Target, UPF0102 protein E6G45_07550 from Actinomycetota (the sequence may be one domain of it): MSAKKKQPPGSPPSRASTRAIGSRAERRVLWHYRLRGYRILGANVWIGGYELDLVVRRGGTLVFCEVKAKGGRDRGDPLEMVSPEKQRRLRRAAEAWLAANLEHAGLDVRFDVLALREGRLERVPL

Starting design, a nanobody: QVQLQESGGGLVQAGGSLRLSCAASGRTSSIQPVGWFRQAPGKEREFVATVYLKLGITVYADFVKGRFTLSRDNAKNMVYLQMNSLKPEDTAVYYCGARLPGLPENDNGGYDYWGQGTQVTVSS

A model of the two together, with the target as the first chain:
Amino acid sequence: MSAKKKQPPGSPPSRASTRAIGSRAERRVLWHYRLRGYRILGANVWIGGYELDLVVRRGGTLVFCEVKAKGGRDRGDPLEMVSPEKQRRLRRAAEAWLAANLEHAGLDVRFDVLALREGRLERVPL
Amino acid sequence: QVQLQESGGGLVQAGGSLRLSCAASGRTSSIQPVGWFRQAPGKEREFVATVYLKLGITVYADFVKGRFTLSRDNAKNMVYLQMNSLKPEDTAVYYCGARLPGLPENDNGGYDYWGQGTQVTVSS
């Protein structure tokens, strides 16, 4: 059993699984990237006091992707903007991830927030 | 179309400090990231630190352990590496590297442009 339930930010970590994909929204976003030629480097990774939903790479671009859906970790509208506090935690997690994965530290880095709403993926502004 | 020039190296006693500079010129407005590497004689090039200027992300190798700090002066297109508590094993040629967004994957750790290096020698 490789699937794991997502953990809220700030929860005490269980032993992280980089392979765990728990929600339909996460699976949909995972396939969004796979179909566009990205490799999945991590899923639901606990690091830096925060969970990174997906870490993916295509060529010289590394993407940290946050996945939002109705009924997910965020209880509000999945299209709401990411709070400044959550943005700071995401940056800290990305720093920690890169420090543990130095072969990627020279790549272009992008943050994506993708929301699944009514069967469609939409980009949420940061 | 980007040129990088390191400076600030030299000879220093163990426990001392140096500040390295990486000056960027040419089409610099799109540079991300800027990083430091080092290479001692007979060893492979080793990652030291990188900064993603627009994202506010800084990454350090484990051996740095808070002894080195990246900073920047965007108006001058300068990135600095402040090196404190220097040890003889920090002796190496230090290189800065930079990447422009959108370039394809390369075999140089992602960096497309490199300076010529500056020597740091730490005596015991």
């Amino acid at each position: 059993m490789s699937a794991k339930k997502k953990q809220p930010p700030g929860s005490p970590p269980s032993r992280a699984s980089t392979r765990a994909i728990g929600s339909r929204a996460e699976r949909r976003v995972l396939w969004h990237y796979r179909l566009r030629g990205y490799r999945i480097l991590g899923a639901n990774v606990w690091i830096g006091g925060y969970e990174l939903d997906l870490v993916v790479r295509r060529g010289g671009t590394l993407v940290f992707c946050e996945v939002k859906a109705k009924g997910g970790r965020d209880r509000g509208d999945p299209l709401e903007m990411v709070s400044p506090e959550k943005q700071r935690r995401l940056r800290r997690a990305a720093e920690a991830w890169l420090a543990a994965n130095l072969e990627h530290a020279g790549l272009d880095v992008r943050f994506d927030v993708l929301a699944l709403r009514e069967g469609r993926l939409e980009r949420v502004p940061l | 179309q980007v040129q990088l020039q390191e400076s600030g190296g030299g000879l220093v006693q163990a426990g001392g400090s140096l500040r390295l500079s990486c000056a960027a010129s040419g089409r610099t407005s799109s540079i991300q990231p800027v990083g430091w590497f080092r290479q001692a004689p007979g060893k492979e090039r080793e990652f030291v630190a990188t900064v993603y200027l627009k994202l506010g992300i800084t990454v350090y190798a484990d051996f740095v352990k808070g002894r080195f700090t990246l900073s920047r002066d965007n108006a001058k297109n300068m990135v600095y590496l402040q090196m404190n508590s220097l040890k003889p094993e920090d002796t190496a040629v230090y290189y800065c590297g930079a990447r422009l967004p959108g370039l394809p994957e390369n075999d140089n750790g992602g960096y497309d442009y490199w300076g010529q290096g500056t020597q740091v020698t730490v005596s015991s």

The structures and binding outcomes below all come from computation; none was measured.

Problem: Take the starting design and make two substitutions in its third hypervariable loop (CDR3): glutamate 105 to valine and aspartate 107 to serine. Residues are numbered sequentially along each chain. Should the pair be considered a gain-of-binding variant?

Solution: Yes, it is predicted to gain binding, and both substitutions are carried forward. Glu105 of the binder forms a salt bridge with the target's Arg57 and lies against Gly59; Val105 only brushes that area. Residue 107 has no steady target contact before or after. Elsewhere, the binder's Gln32 and Tyr111 side chains gain hydrogen bonds to the backbones of the target's Val109 and Ala105, and Tyr52 reaches Leu98. These gains may outweigh the lost salt bridge, though the pair leaves each substitution's share unknown.

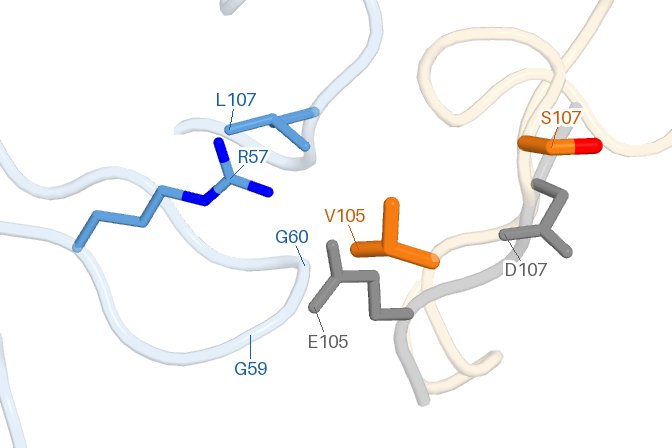
Close-up of glutamate 105 to valine and aspartate 107 to serine, with the old side chains in gray, the new ones in orange and the target's Arg57, Gly59, Gly60 and Leu107 in blue. Dashes in these pictures mark polar contacts in a single prediction; the discussion ignores those that don't recur across predictions.

Problem: The next step changes all three binding loops of the best design so far: glutamine 32 to tyrosine in CDR1, tyrosine 52 to asparagine in CDR2 and leucine 100 to isoleucine in CDR3. Comment on whether the set favours or disfavours binding to the target.

Solution: It is predicted to disfavour binding, by a large margin, so the best design so far stands. The model finds no arrangement it trusts for the variant. In the parent, Tyr52 rests on the target's Leu98 and Val109 and its side chain hydrogen-bonds to the backbones of Ala105 and Leu107. Gln32 bonds to the backbone of Val109, while Leu100 merely grazes Asp108. Asparagine has no aromatic ring to cover Leu98 and Val109, which may contribute, but the three changes are not separated.

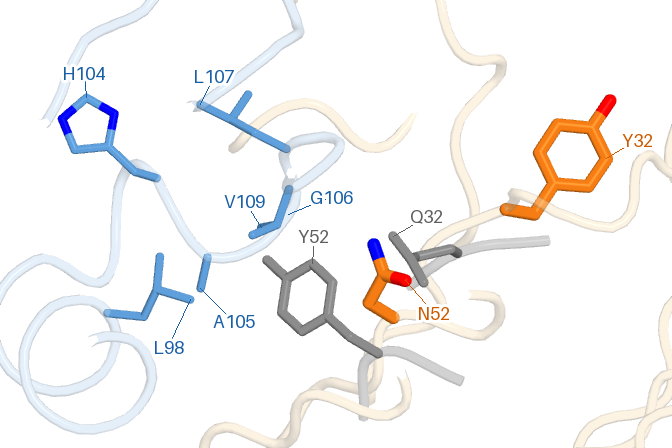
Close-up of tyrosine 52 to asparagine and glutamine 32 to tyrosine, with the target's Leu98, His104, Ala105, Gly106, Leu107 and Val109.

Problem: Now leucine 55 to aspartate, in CDR2, is combined with glycine 109 to threonine, in CDR3. Is the effect of this pair on affinity positive, negative, or null?

Solution: Negative, and strongly so by prediction; neither substitution is kept. Leu55 sits against Val109 and Phe111 of the target, an apolar patch, and Gly109 only skims Gly106. The variant has no reliable modelled pose. A likely reason is that aspartate brings a negative charge to a place that offers it only greasy neighbours, though threonine 109 could share the blame.

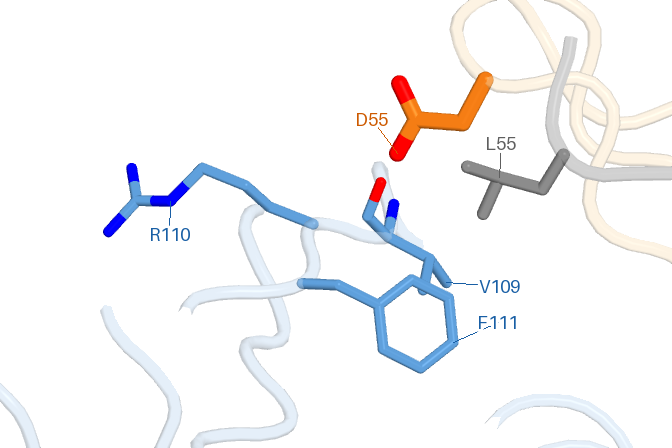
Close-up of leucine 55 to aspartate, with the target's Val109, Arg110 and Phe111.

Problem: Briefly: tyrosine 52 to valine in CDR2, together with proline 101 to lysine in CDR3, and binding?

Solution: The pair is predicted to impair it severely, and the best design so far is unchanged. Tyr52 contributes both aromatic packing on the target's Leu98 and Val109 and side-chain hydrogen bonds to the backbones of Ala105 and Leu107. Pro101 lies against Asp108. No dependable pose remains after the change. Valine has neither a ring nor a polar group, so it cannot replace either role of Tyr52; that is a plausible cause, but lysine 101 changes at the same time.

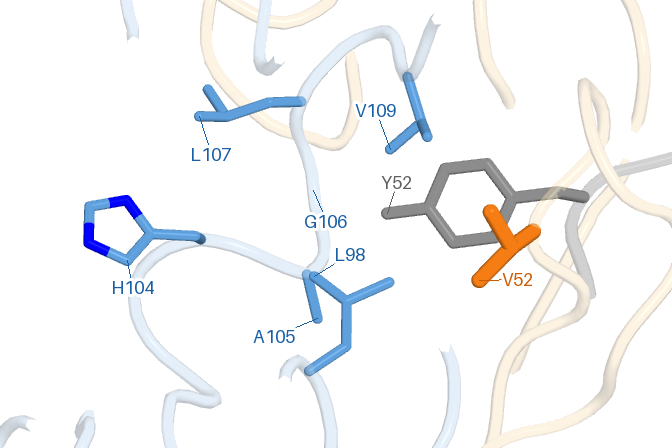
Close-up of tyrosine 52 to valine, laid onto the earlier design's pose, with the target's Leu98, His104, Ala105, Gly106, Leu107 and Val109.

Problem: This step joins valine 59 to tyrosine in CDR2 with proline 101 to lysine and asparagine 108 to isoleucine in CDR3. If you can, please tell me: does the binder become less sticky toward the target?

Solution: Yes, much less sticky, according to the prediction, and the three substitutions are dropped. Val59 nestles against the target's Leu98 and Ala99, Pro101 touches Asp108, and Asn108 has no lasting contact. The variant yields no trustworthy pose. Tyrosine is much bulkier than valine and may not fit where Val59 did, but lysine 101 is present here too, so the cause stays open.

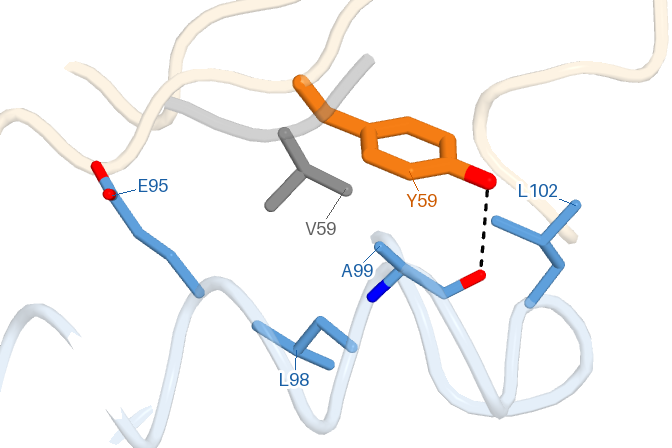
Close-up of valine 59 to tyrosine, with the target's Glu95, Leu98, Ala99 and Leu102.

Problem: Two CDR3 substitutions come next, arginine 99 to glutamine and glycine 102 to histidine. What verdict would you give the pair for binding the target?

Solution: Unfavourable; predicted binding drops sharply, and the best design so far remains. Arg99 forms a salt bridge with the target's Asp108 and also lies along Leu107. Gly102 uses its own backbone to hydrogen-bond to Asp108. The modelling gives no firm pose for the variant. Glutamine is uncharged and cannot form the salt bridge, which probably matters, although histidine 102 may add to the loss.

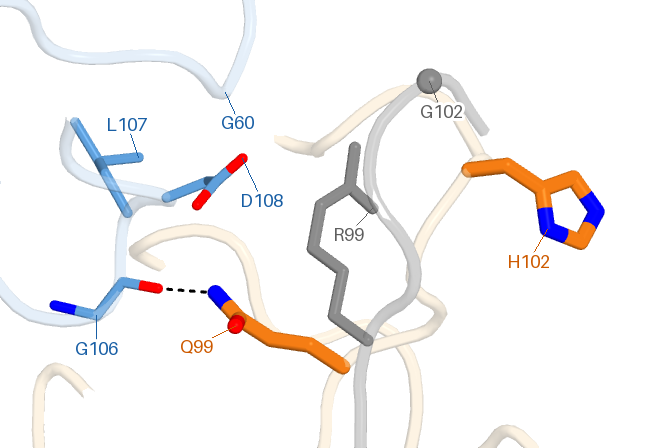
Close-up of arginine 99 to glutamine and glycine 102 to histidine, with the target's Gly60, Gly106, Leu107 and Asp108.

Problem: Consider proline 33 to asparagine in CDR1, threonine 58 to glutamate in CDR2 and valine 105 to leucine in CDR3, made together. Should the set be considered a gain-of-binding variant?

Solution: No, it is predicted to lose binding, by a wide margin, and nothing is carried forward. This time the contacts can be followed. Pro33 rests on the target's Gly106, whereas Asn33 just grazes Ala105. Residue 58 keeps its backbone hydrogen bond to Glu95, and Leu105 now packs against Leu107. Arg99 gains a hydrogen bond to the backbone of Gly106, but Gln32 and Tyr111 lose theirs to Val109 and Ala105, and Tyr52 leaves Leu98. The loss may reflect these vanished contacts; which substitution causes it is not shown.

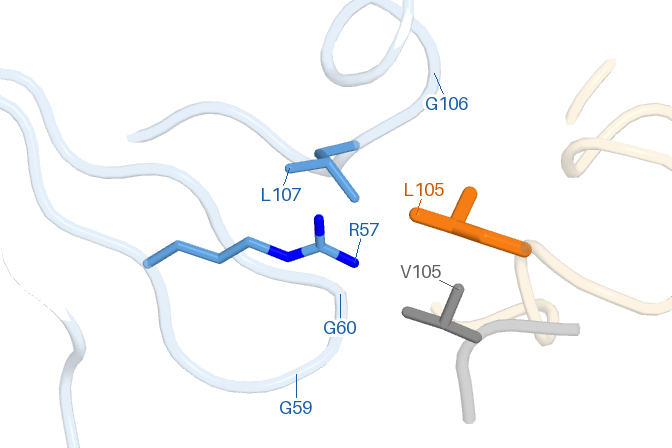
Close-up of valine 105 to leucine, with the target's Arg57, Gly59, Gly60, Gly106 and Leu107.

Problem: One substitution is made alone in CDR2 of the best design so far: tyrosine 52 to tryptophan. Comment on whether it favours or disfavours binding to the target.

Solution: It is predicted to favour binding, and tryptophan 52 joins the best design so far. Tyr52 packs on the target's Leu98 and Val109 and hydrogen-bonds to the backbones of Ala105 and Leu107. Trp52 keeps the packing, adds contact with Ala105, and retains only the bond to Leu107. The larger aromatic surface may more than repay the lost hydrogen bond. With nothing else changed, the predicted gain belongs to this substitution.

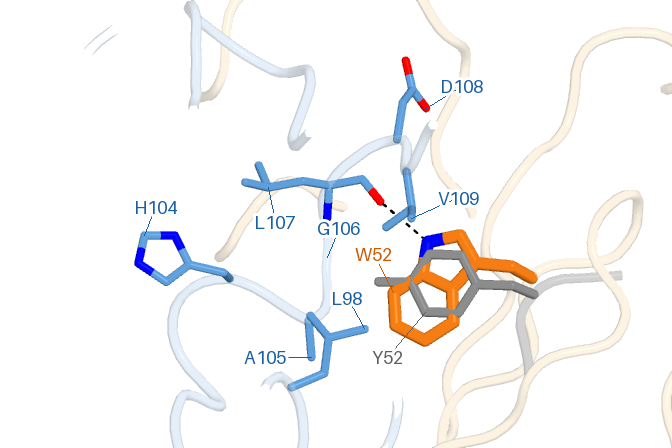
Close-up of tyrosine 52 to tryptophan, with the target's Leu98, His104, Ala105, Gly106, Leu107, Asp108 and Val109.

Problem: From there, tryptophan 52 to phenylalanine in CDR2 is paired with glycine 110 to threonine in CDR3. Is the effect on affinity positive, negative, or null?

Solution: Negative, by prediction, though not among the steepest losses; tryptophan 52 and glycine 110 stay. Phe52 still covers the target's Leu98, Ala105 and Val109 but has no hydrogen bond to Leu107. Thr110 gains packing on Gly106 and Leu107 and a side-chain hydrogen bond to Gly106's backbone, and Pro33 settles on Gly106, while Tyr111 loses its bond to Ala105. Phenylalanine is aromatic but has no polar group, which may explain part of the decline.

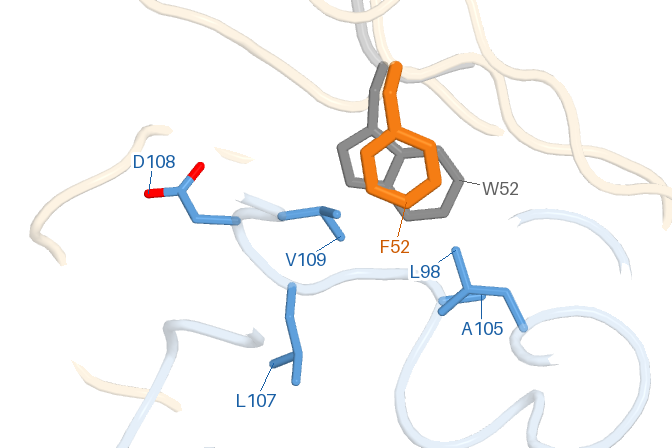
Close-up of tryptophan 52 to phenylalanine, with the target's Leu98, Ala105, Leu107, Asp108 and Val109.

Problem: Briefly: tryptophan 52 to valine and isoleucine 57 to serine, both in CDR2, with glycine 102 to tyrosine in CDR3, and binding?

Solution: The set is predicted to impair it greatly, and the best design so far holds. Trp52 is the broad aromatic contact described above, Ile57 lies against the target's Arg91 and Glu95, and Gly102 lightly meets Asp108. No pose survives with confidence. Valine and serine are both smaller than the residues they replace, so lost contact surface is a reasonable suspect, but the three effects cannot be told apart.

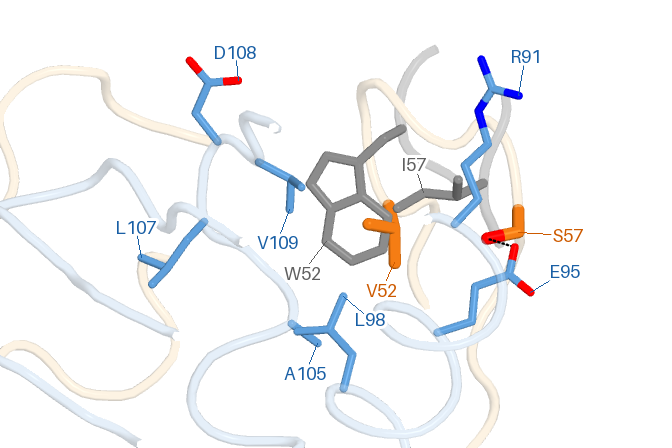
Close-up of tryptophan 52 to valine and isoleucine 57 to serine, with the target's Arg91, Glu95, Leu98, Ala105, Leu107, Asp108 and Val109.

Problem: In this step tryptophan 52 goes back to tyrosine, and proline 101 in CDR3 becomes valine. If you can, please tell me: does the binder become less sticky toward the target?

Solution: Yes, it is predicted to be less sticky, a plain loss, so both residues stay as they were. Tyr52 still touches the target's Leu98 and Val109 but not Ala105, and its side chain hydrogen-bonds to Ala105's backbone instead of Leu107's. Val101 keeps the contact with Asp108 that Pro101 had. The smaller ring at 52 may account for the loss, in line with the lone tryptophan substitution, but valine 101 is not excluded.

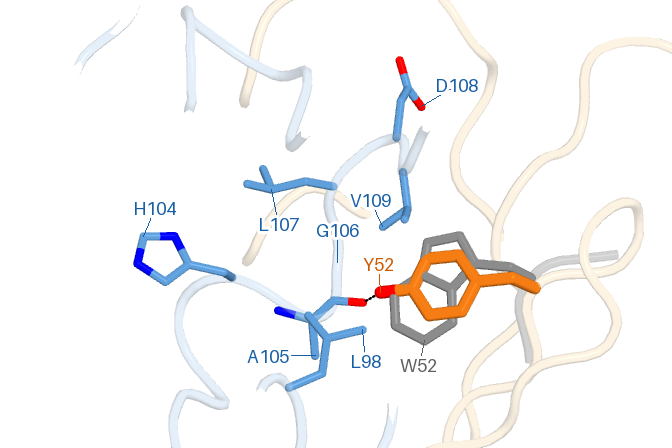
Close-up of tryptophan 52 to tyrosine, with the target's Leu98, His104, Ala105, Gly106, Leu107, Asp108 and Val109.

Problem: Next come glutamine 32 to histidine in CDR1, leucine 55 to tyrosine in CDR2 and glycine 110 to threonine in CDR3. What verdict would you give the set for binding the target?

Solution: Neutral; predicted binding is about flat, and the best design so far is retained. His32 loses Gln32's hydrogen bond to the backbone of the target's Val109. Tyr55 keeps Val109 and Phe111 and adds Arg91, while Thr110 makes no steady contact. Thr50 gains a hydrogen bond to Ala105's backbone, Ile57 reaches Phe111 and Val105 reaches Gly60, but Arg99 gives up its salt bridge with Asp108. Gains and losses may simply cancel.

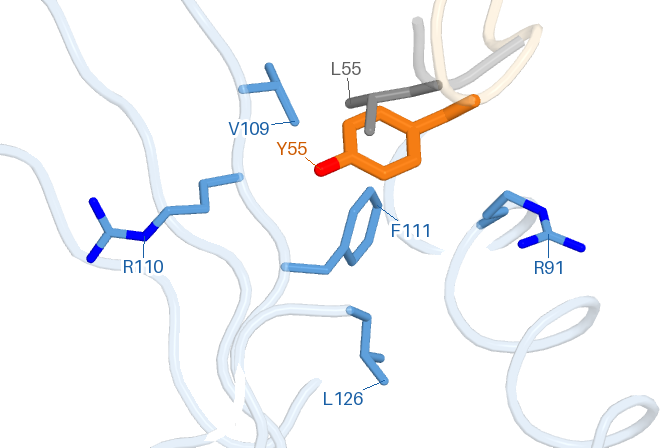
Close-up of leucine 55 to tyrosine, with the target's Arg91, Val109, Arg110, Phe111 and Leu126.

Problem: Glutamine 32 to glutamate in CDR1 is combined with tryptophan 52 to tyrosine and threonine 58 to glutamate in CDR2. Should this set be considered a gain-of-binding variant?

Solution: Yes, it is predicted to gain binding, and all three substitutions enter the best design so far. Glu32 loses Gln32's contacts with the target's Asp108 and Val109. Tyr52 gives up Leu98 but hydrogen-bonds to the backbones of both Ala105 and Leu107 and packs on Leu107 and Val109. Residue 58 keeps its backbone bond to Glu95. Pro33 now meets Gly106, Val105 meets Gly60, and Gly102's backbone bonds to Asp108, though Pro101 leaves Asp108. The new polar contacts may help, but the contacts show no direct benefit from either glutamate side chain.

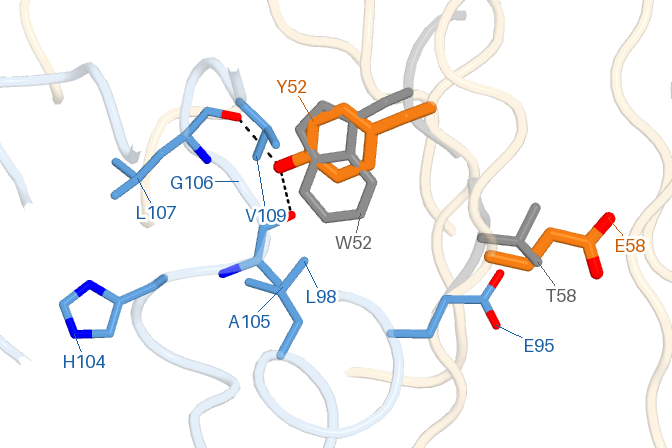
Close-up of tryptophan 52 to tyrosine and threonine 58 to glutamate, with the target's Glu95, Leu98, His104, Ala105, Gly106, Leu107 and Val109.

Problem: Proline 33 to asparagine in CDR1 is now made along with tyrosine 52 to valine and leucine 55 to glycine in CDR2. Comment on whether the set favours or disfavours binding to the target.

Solution: It is predicted to disfavour binding heavily, and the best design so far is untouched. Pro33 sits on the target's Gly106, Tyr52 holds the backbones of Ala105 and Leu107, and Leu55 covers Val109 and Phe111. The variant has no credible modelled pose. Glycine has no side chain with which to cover that apolar patch, one probable weakness among three simultaneous changes.

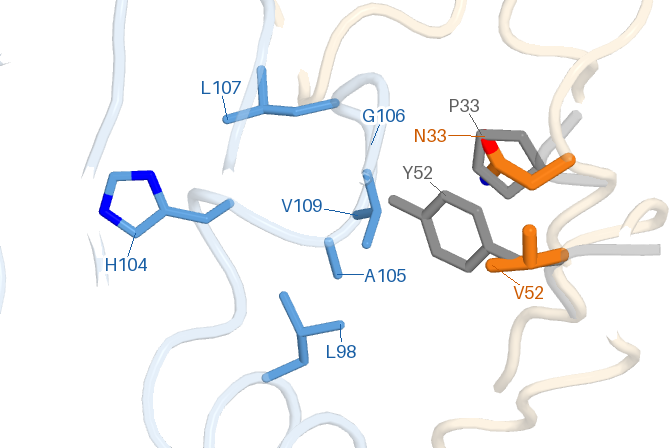
Close-up of tyrosine 52 to valine and proline 33 to asparagine, laid onto the earlier design's pose, with the target's Leu98, His104, Ala105, Gly106, Leu107 and Val109.

Problem: Tyrosine 52 to leucine and valine 59 to lysine, in CDR2, are joined by arginine 99 to tryptophan in CDR3. Is the effect on affinity positive, negative, or null?

Solution: Negative, with a large predicted loss; the set is discarded. Tyr52 makes its two hydrogen bonds to the target's backbone, Val59 lies on Leu98 and Ala99, and Arg99 pairs with Asp108 while resting on Leu107. None of this is confidently retained in the model. Leucine cannot hydrogen-bond through its side chain and tryptophan carries no positive charge, so lost polar contacts are a likely factor, with individual shares unknown.

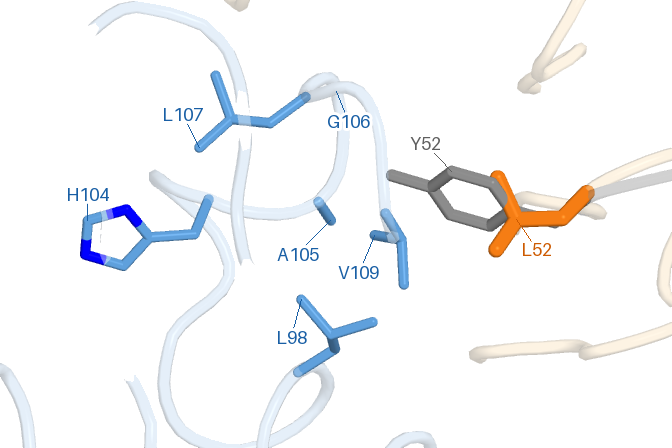
Close-up of tyrosine 52 to leucine, laid onto the earlier design's pose, with the target's Leu98, His104, Ala105, Gly106, Leu107 and Val109.

Problem: Briefly: tyrosine 52 to leucine and leucine 55 to proline in CDR2, with glycine 109 to arginine in CDR3, and binding?

Solution: The set is predicted to impair it badly, so the best design so far stays in place. Tyr52 and Leu55 do the work already described, and Gly109 lightly touches the target's Gly106 and Leu107. Once more the model commits to no pose. Leucine 52 is apolar and lacks tyrosine's hydrogen-bonding group, which may contribute; proline 55 and the large, charged arginine 109 remain equally possible causes.

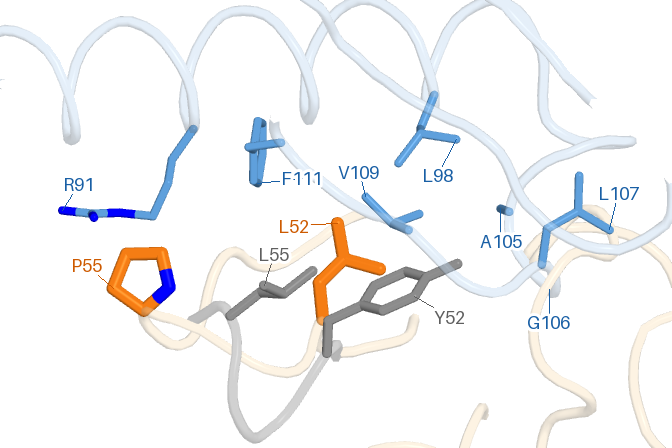
Close-up of tyrosine 52 to leucine and leucine 55 to proline, laid onto the earlier design's pose, with the target's Arg91, Leu98, Ala105, Gly106, Leu107, Val109 and Phe111.

The overall best is therefore the design that gained glutamate 32, tyrosine 52 and glutamate 58. It differs from the start by glutamate 32, glutamate 58, valine 105 and serine 107, since position 52 has returned to tyrosine, and it is predicted to bind far better than the start.

Final design: QVQLQESGGGLVQAGGSLRLSCAASGRTSSIEPVGWFRQAPGKEREFVATVYLKLGIEVYADFVKGRFTLSRDNAKNMVYLQMNSLKPEDTAVYYCGARLPGLPVNSNGGYDYWGQGTQVTVSS

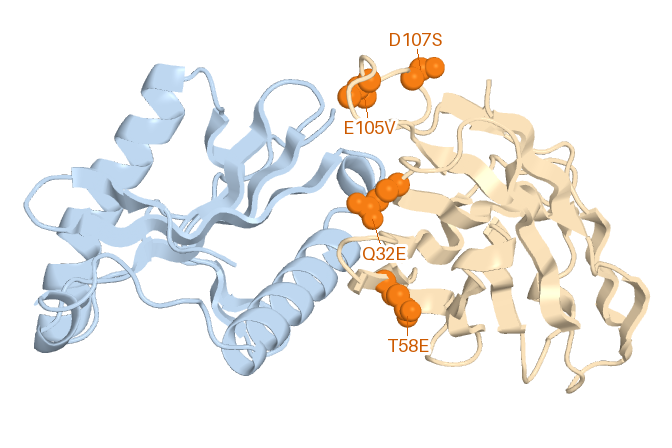
The whole final complex, with the target in pale blue, the binder in pale orange and the side chains that differ from the start as orange spheres.

What does this target want from a binder? The predictions favor a large aromatic residue at position 52 that can also hydrogen-bond to the target's backbone around Ala105 and Leu107. Tyrosine and tryptophan both serve, and which is better seems to depend on the rest of the design. Phenylalanine appears in a weaker variant, and asparagine, valine and leucine only in severe losses.

Around it, the predictions favor an apolar side chain at 55 against Val109 and Phe111, where leucine works and tyrosine is tolerated in a neutral set, while aspartate, glycine and proline are best avoided. They also favor keeping the compact valine 59 against Leu98 and Ala99, isoleucine 57 beside Arg91 and Glu95, and proline 33 on Gly106. Arginine 99 suits Asp108 through its positive charge, and glycine 102 can reach the same residue through its backbone. Replacements at these positions came in losing sets, so their separate costs are uncertain.

Valine at 105 is favored over the original glutamate, with the caveat that serine 107 arrived alongside it. Glutamates at 32 and 58 belong to the best design but have no isolated credit; glutamate 58 also appears in a losing set. Lysine at 101 is a poor bet, having appeared only in two sets with large predicted losses.